The target is a VOC domain-containing protein from bacteria: MREDGKIDYIEWPGGDLPATKAFYSAAFGWTFADYGPDYVAFEGQGTDGGFAKPQEGSSDRPLVILYAHDLEAMLDKVTAAGGVITAPIFSFPGGRRFHFTDPSGNELGVWSATGVE
The binder is a nanobody, numbered sequentially along its chain, and it began as: QVQLQESGGGLVQAGGSLRLSCATSTHILSKYNMAWFRQAPGKEREFVAVLNGETGSTDYANSVKNRFTISRDNAKNTVYLQMNSLKPEDTAVYYCAALKPFPGYRYYEKLYNWGQGTQVTVSS

A model of the two together, with the target as the first chain:
């Protein structure tokens, strides 16, 4: 049950995914779903999240991702409140999202499950 | 583990109609985007239609728009593809696919759970 404006997911940079999975499993008991060689996901560890291998232009910081049912409306609200859009809305198989920076300079994402490609 | 089983394929004359079915589990239809893809011999697998599990909204490839309709029956745990005005170029193996909505964006085929496929052959 996703709510507008709530933290929904954290996407982490992941350099060595087998080692990362082994670490979180051994230290904290996490389990993972594999989405190919470049992405692993986890659920229910206080939030859902994933580790993604870095690509050119990827952040080296964890990305907090909020949820919105109406992504266009939320983009307008973020902009009106003083956020700066760093990636406009883009579509992908799992949904749609955009990225912005807040007034403190933190980059965040907002995603919606309501997109189609 | 998501389980998908297609049925309803076969041989049909051009201009005819066929309905494909994809049997799924109850929890998947309200949580997953359901899609149909097709693959003709020697070609890449191509998108046909998608139904958003949360909203019920649909979208279609341009080549099938106004001829094909994706739908679901939650009571029967089934997704359908109604194919009307079939053409020889619609000949392909049709695959049902399921994707849980997911905020990561760099993967698509490995994010899908795939059925085994059903053959549709449209003769002129």
């Amino acid at each position: 049950m996703r709510e507008d404006g709530k933290i929904d997911y954290i996407e982490w940079p992941g350099g060595d995914l087998p080692a990362t999975k082994a670490f979180y499993s051994a230290a904290f008991g996490w389990t993972f779903a594999d989405y190919g060689p470049d992405y692993v996901a986890f659920e229910g560890q206080g939030t859902d999240g994933g580790f993604a291998k870095p690509q050119e232009g990827s952040s080296d910081r964890p990305l907090v991702i909020l949820y919105a049912h109406d992504l266009e409306a939320m983009l307008d609200k973020v902009t009106a409140a003083g956020g700066v859009i760093t990636a406009p809305i883009f579509s992908f198989p799992g949904g749609r999202r955009f990225h912005f920076t807040d007034p403190s300079g933190n980059e965040l994402g907002v995603w919606s499950a309501t997109g189609v490609e | 583990q998501v389980q998908l089983q297609e049925s309803g394929g076969g041989l049909v004359q051009a201009g005819g109609s066929l309905r494909l079915s994809c049997a799924t589990s109850t929890h998947i239809l309200s949580k997953y985007n359901m899609a149909w893809f097709r693959q003709a011999p020697g070609k890449e697998r191509e998108f046909v239609a998608v139904l958003n599990g949360e909203t019920g909204s649909t979208d279609y490839a341009n080549s099938v728009k106004n001829r094909f309709t994706i739908s679901r029956d939650n009571a029967k745990n089934t997704v359908y593809l109604q194919m009307n005005s079939l053409k020889p170029e619609d000949t392909a193996v049709y695959y049902c696919a399921a994707l849980k909505p997911f905020p990561g964006y760099r993967y698509y085929e490995k994010l899908y759970n795939w059925g085994q496929g059903t053959q549709v052959t449209v003769s002129s």
Every structure described here, and every change in binding, was computed, not measured at the bench.

The first design paired R106->Y with K110->E, both in CDR3, the long third loop. The starting template had no reliably modelled placement on the target, so neither old residue could be assigned a contact. The double mutant was predicted to bind the target less avidly than the template, which therefore stayed unchanged. No dependable placement emerged for Y106 or E110 either, so the contacts do not explain the drop.

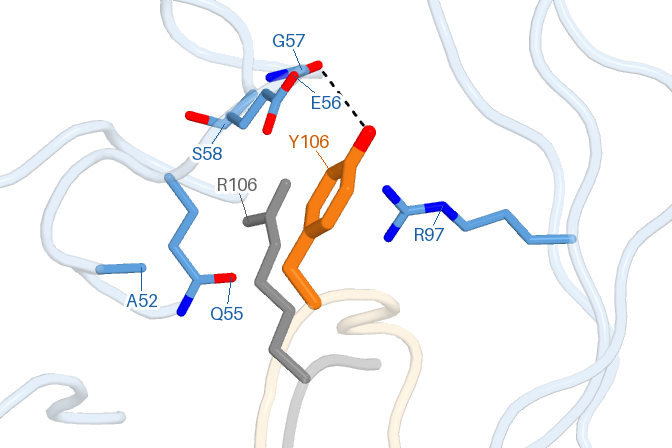
Close-up of R106->Y, with the old side chain in gray, the new one in orange and target residues, including Q55, S58 and R97, in blue. Throughout, dashed lines are the polar contacts of just the one model drawn; some don't hold up in repeat predictions, and the text doesn't count them.

The second design combined Y105->G with K110->E, again in CDR3 and again with no assignable contacts beforehand. It is worth a look, because it was predicted to leave binding to the target about where it was. The template was kept. Removing a large aromatic ring at 105 and reversing a charge at 110 made no clear difference together, and with no trustworthy pose the contacts offer no reason.

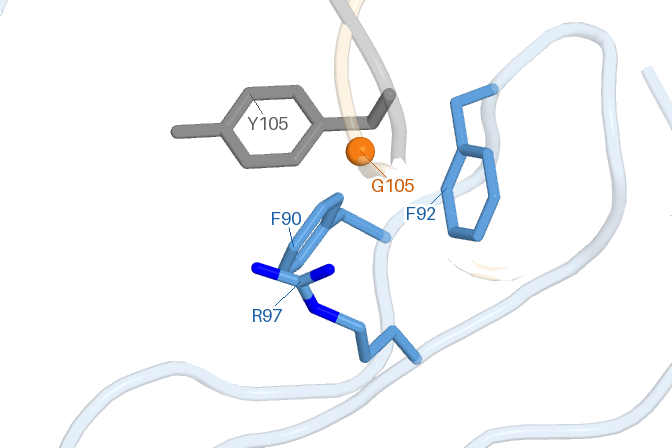
Close-up of Y105->G near target residues F90, F92 and R97.

Next came K100->G and Y112->R, one near each end of CDR3. The model said that this pair weakened the interface with the target, and the template was retained. Neither the old residues nor the new ones had a confidently placed partner, so the loss cannot be traced to a contact or to one of the two substitutions.

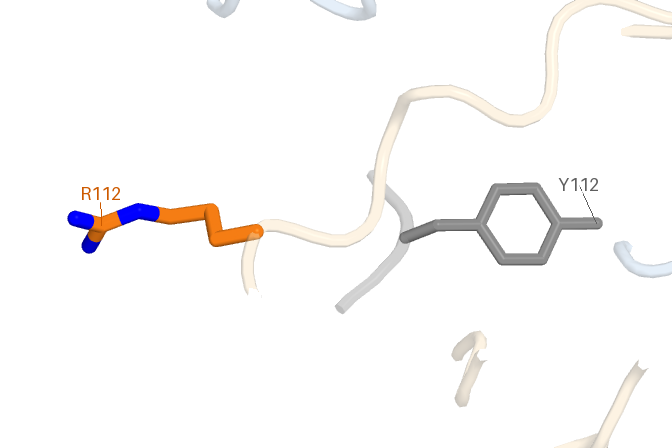
Close-up of Y112->R, with the old binder laid onto the new pose and no target residue close enough to be drawn.

The fourth design carried F102->W, exchanging one aromatic side chain for a larger one, and G104->N, adding a polar side chain where there had been none. With both in place, the binder was predicted to bind the target about as tightly as before. The template did not change. The modelled position remained uncertain, leaving no contacts to interpret.

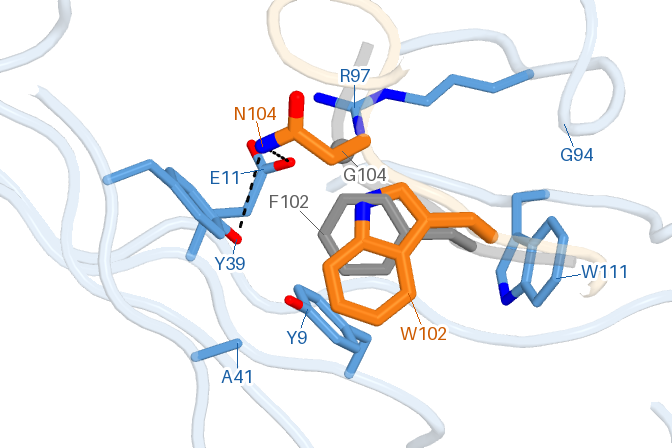
Close-up of F102->W and G104->N near target residues Y9, E11, Y39, R97 and W111.

Three CDR3 substitutions were then made together: F102->A, G104->L and Y105->G. The old residues still had no assignable contacts. Our calculations indicated that the trio strongly favored complex formation with the target, and all three became part of the template. The binder now had a confident modelled placement. A102 packed on the target's Y9, L104 lightly touched E11, F92 and R97, and G105 lay near F90, F92 and R97. Trimming two bulky rings may have let the loop settle against this strand surface, but the three contributions were not separated.

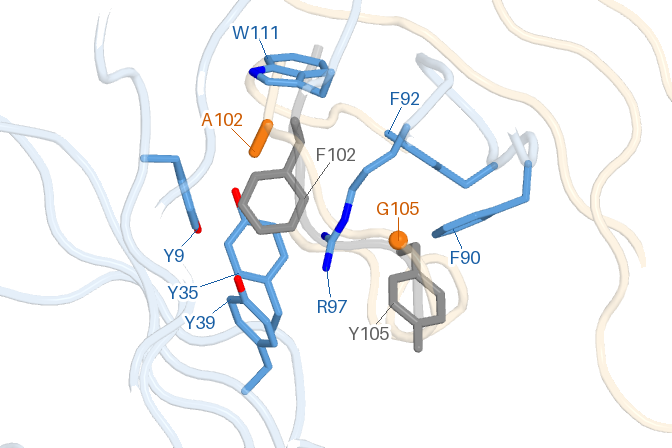
Close-up of F102->A and Y105->G near target residues Y9, Y35, F90, F92, R97 and W111.

The next design changed L99->F, P103->R and Y107->I. In the template, L99 packed on the target's Y35. P103 packed on Y9, I65 and W111, and its backbone hydrogen-bonded to R97. Y107 packed on E11, Y39, A52 and Q55, with hydrogen bonds to S58 and to the backbone of K53. After the triple change, the predicted affinity for the target was far lower, and the template stood. The confident placement was gone. One plausible factor is the positive charge of R103, brought to a hydrophobic patch beside the target's own R97.

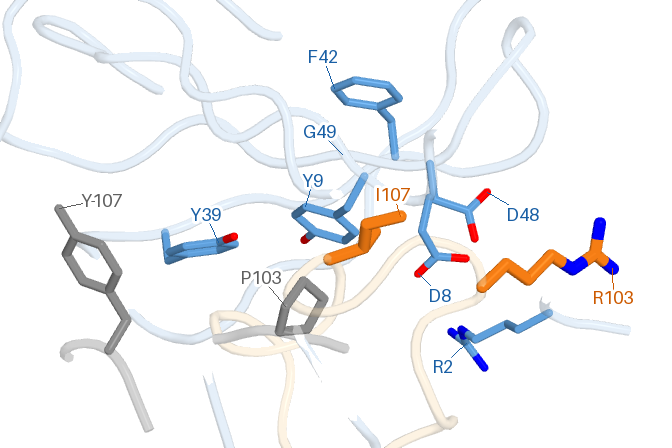
Close-up of P103->R and Y107->I, with the variant laid onto the earlier design's pose, near target residues R2, Y9, Y39 and D48.

S57->T in CDR2 was joined with R106->Y in CDR3. S57 packed on the target's T114, while R106 sat close to R97, a residue of like charge. The double mutant was predicted to bind less avidly than the template, which was kept. T57 packed on G115 instead, and Y106 packed on G57, F90 and H99, with a backbone hydrogen bond to Q55. These added contacts, and the relief of a charge clash, would suggest a gain, so they do not explain the result.

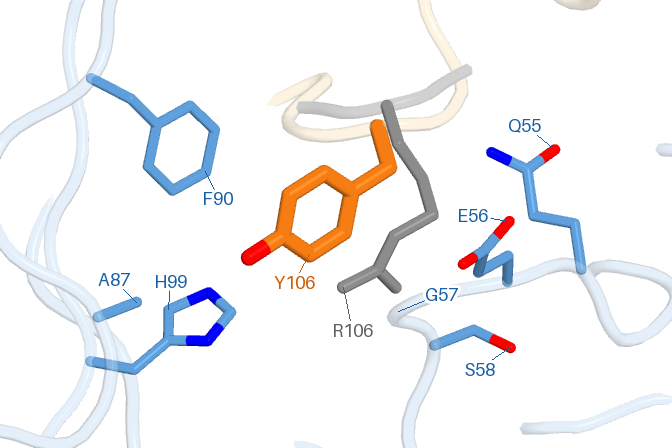
Close-up of R106->Y near target residues Q55, G57, S58, F90 and H99.

The following design paired N52->Q in CDR2 with L99->I in CDR3. N52 packed on T114 and its side chain hydrogen-bonded to that residue's backbone, and L99 packed on Y35. The pair is worth a look, because it was predicted to impair binding to the target severely. The template remained as it was. Neither new residue could be placed with confidence. Glutamine keeps the amide but is longer, which may not suit the contact with T114, though L99->I could also have contributed.

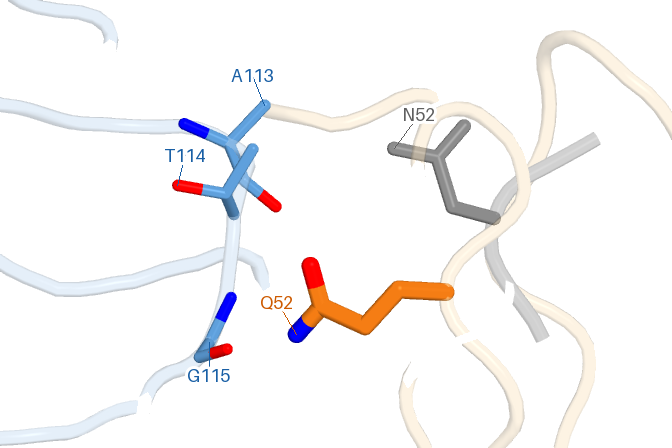
Close-up of N52->Q near target residues A113, T114 and G115.

L99->F and A102->F were introduced together, the second restoring the residue present at the start. L99 packed on Y35 and A102 on Y9. The model said that the pair strengthened the interface with the target, and both were carried forward. F99 packed on Y35 and P93, while F102 reached Y9, Y35, A41 and D48. Some contacts elsewhere were lost, including the hydrogen bond from Y107 to S58. The broader aromatic packing probably outweighed them.

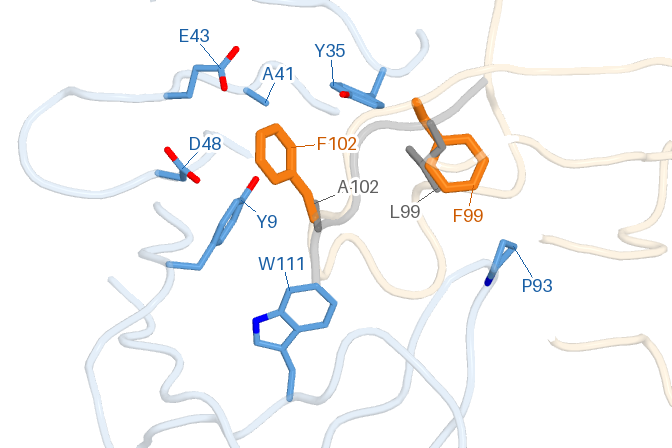
Close-up of L99->F and A102->F near target residues Y9, Y35, A41, D48 and P93.

The next design combined N33->G in CDR1 with F99->L and F102->D. N33 only brushed the target's G94, F99 packed on Y35 and P93, and F102 on Y9, Y35, A41 and D48. With all three substitutions, the binder was predicted to bind the target far less tightly, so the template was unchanged. The confident pose disappeared. An acidic residue at 102 would replace aromatic packing and sit near the target's D48, a likely source of repulsion.

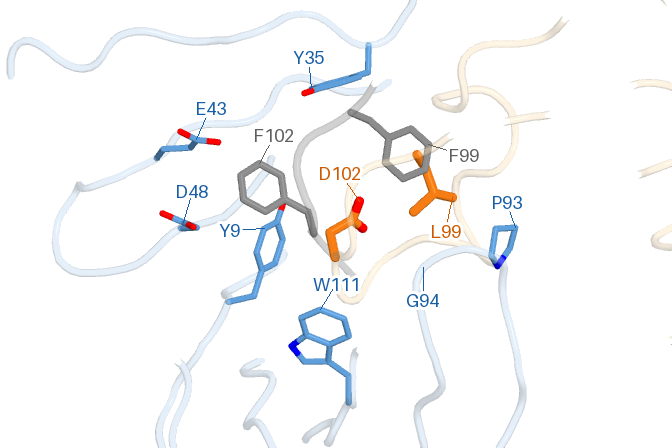
Close-up of F99->L and F102->D near target residues Y9, Y35, E43, D48 and P93.

N52->F, P103->F and K110->Y came next. N52 packed on T114, P103 held its contacts with Y9, I65, W111 and R97, and K110 formed a salt bridge with the target's D38. Our calculations indicated that the combination strongly disfavored complex formation with the target, and the template was retained. No dependable contacts remained. Tyrosine cannot replace lysine's charge opposite D38, but the two other substitutions leave the cause unresolved.

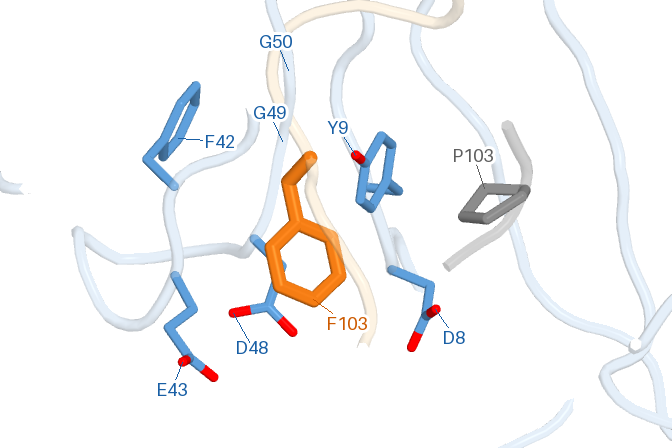
Close-up of P103->F, with the variant laid onto the earlier design's pose, near target residues Y9, F42, E43 and D48.

Two lysines were then tried, F99->K and P103->K, replacing the residues that packed on Y35 and P93 and on Y9, I65 and W111. After this change, the predicted affinity for the target was far lower. The template stayed, and the variant had no confident placement. Charged side chains are probably costly to bury against these largely nonpolar surfaces.

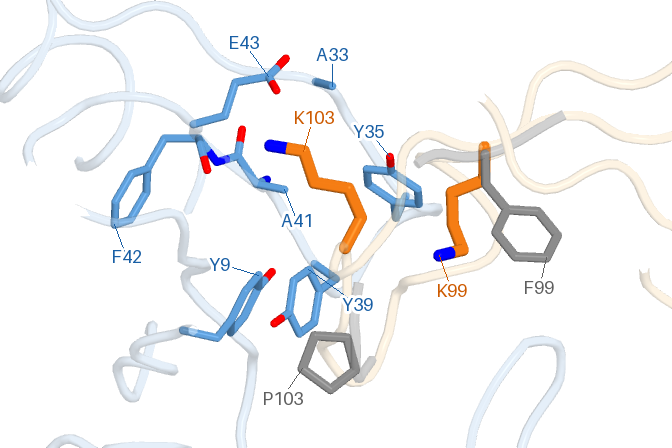
Close-up of F99->K and P103->K, with the variant laid onto the earlier design's pose, near target residues Y9, Y35, Y39 and E43.

The next design held L104->R and Y112->K. L104 packed on Y35 and Y39, and Y112 on G36 and P37. The double mutant was predicted to bind the target far less avidly than the template, which was kept. The modelled interface was lost. Both substitutions put positive charge where an uncharged side chain had packed, a likely handicap.

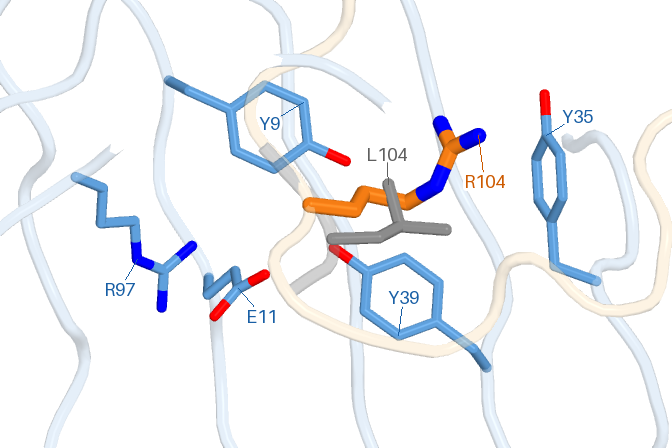
Close-up of L104->R near target residues Y9, E11, Y35, Y39 and R97.

P103->A and L104->G reduced two neighboring side chains, the proline on Y9, I65 and W111 and the leucine on Y35 and Y39. The pair is worth a look, because it was predicted to impair binding to the target severely. The template did not change, and no reliable pose was found. The simplest inference is lost hydrophobic surface, though the two positions cannot be told apart.

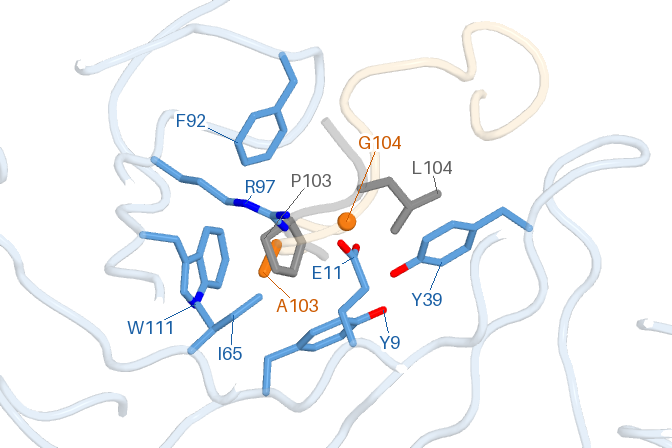
Close-up of P103->A and L104->G near target residues Y9, Y39, I65, F92 and W111.

N33->M was then combined with F99->A. N33 barely met G94, whereas F99 packed on Y35 and P93. The model said that the pair greatly strengthened the interface with the target, and both substitutions entered the template. M33 packed on G94 and A113, while A99 kept no steady contact. Elsewhere, K100 gained packing on E43 and L104 on F92. Methionine's longer, nonpolar side chain plausibly suits the G94 and A113 surface.

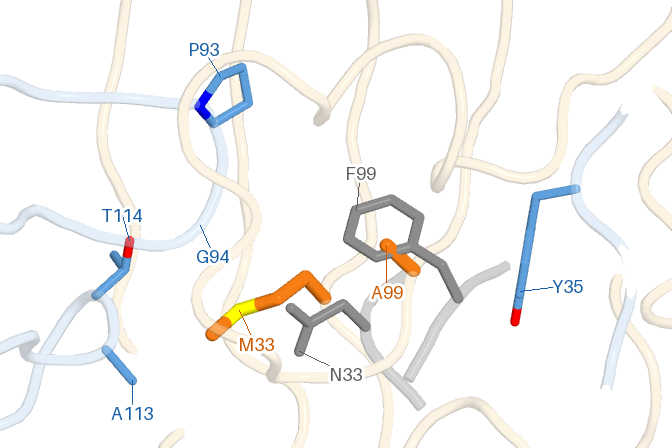
Close-up of N33->M and F99->A near target residues Y35, P93, G94, A113 and T114.

The next design put M33->N, a return to the earlier residue, alongside P101->K. M33 packed on G94 and A113, and the backbone of P101 hydrogen-bonded to the target's R2. With both substitutions, the binder was predicted to bind far less tightly, and the template was kept. Its confident placement vanished. Loss of methionine's packing and a lysine close to R2 are both possible contributors.

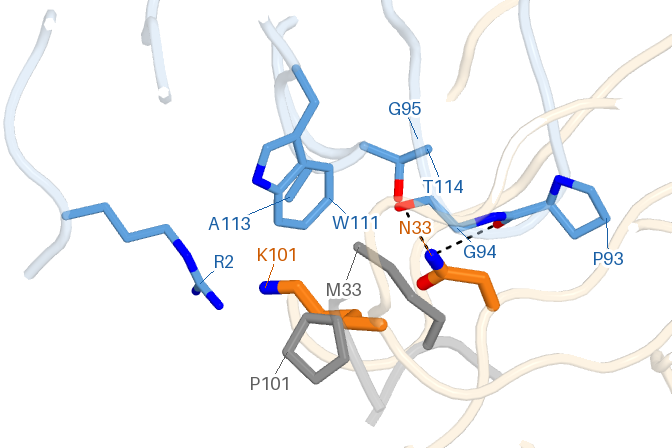
Close-up of M33->N and P101->K near target residues R2, P93, G94, A113 and T114.

The last design joined T55->M in CDR2 with Y107->F in CDR3. T55 lightly touched T114, G115 and V116. Y107 packed on E11, Y39, A52 and Q55 and hydrogen-bonded to S58. Our calculations indicated that the pair disfavored complex formation with the target, so the template stood. M55 touched only T114. F107 kept all the packing but, without a hydroxyl, lost the hydrogen bond to S58, a plausible part of the cost.

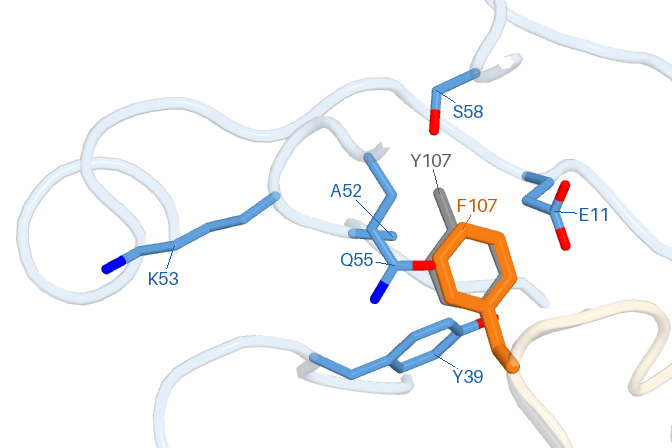
Close-up of Y107->F near target residues E11, Y39, A52, Q55 and S58.

The best design overall was therefore the template carrying M33, A99, L104 and G105, with F102 as at the start: QVQLQESGGGLVQAGGSLRLSCATSTHILSKYMMAWFRQAPGKEREFVAVLNGETGSTDYANSVKNRFTISRDNAKNTVYLQMNSLKPEDTAVYYCAAAKPFPLGRYYEKLYNWGQGTQVTVSS

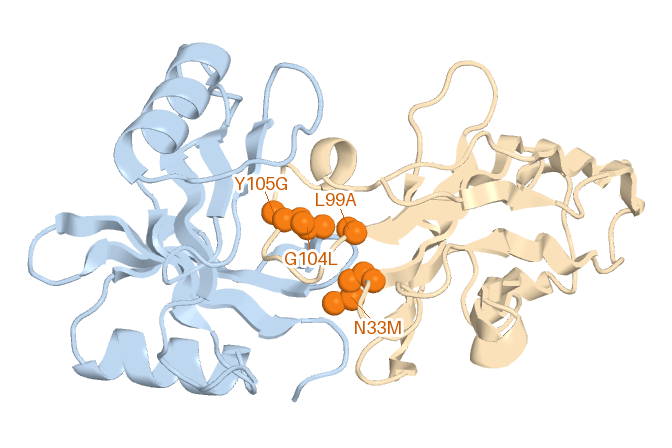
The whole final complex, with the target in pale blue, the binder in pale orange and the side chains that differ from the start as orange spheres.

For this target, the predictions favor a binder whose CDR3 carries most of the interface. Position 103 is best left as proline, against Y9, I65 and W111: arginine, phenylalanine, lysine and alanine all accompanied large predicted losses, though never alone. Position 104 suits leucine near F92, and position 102 an aromatic ring on Y9 rather than an acid beside E43 and D48. Y107 offers both packing and a hydrogen bond to S58. Lysines at 100 and 110 match the acidic E43 and D38, although the evidence from substituting them is mixed or confounded. Outside CDR3, methionine at 33 suits G94 and A113, and asparagine at 52 suits the backbone of T114. Position 99 need not touch the target, since alanine served in the best design. The predictions advise against placing positive charge at 103, 104 or 112, and against replacing R106 with tyrosine, which accompanied a loss both times for reasons the contacts do not show. Because nearly every lesson comes from combined substitutions, each is best treated as a hypothesis to test one residue at a time.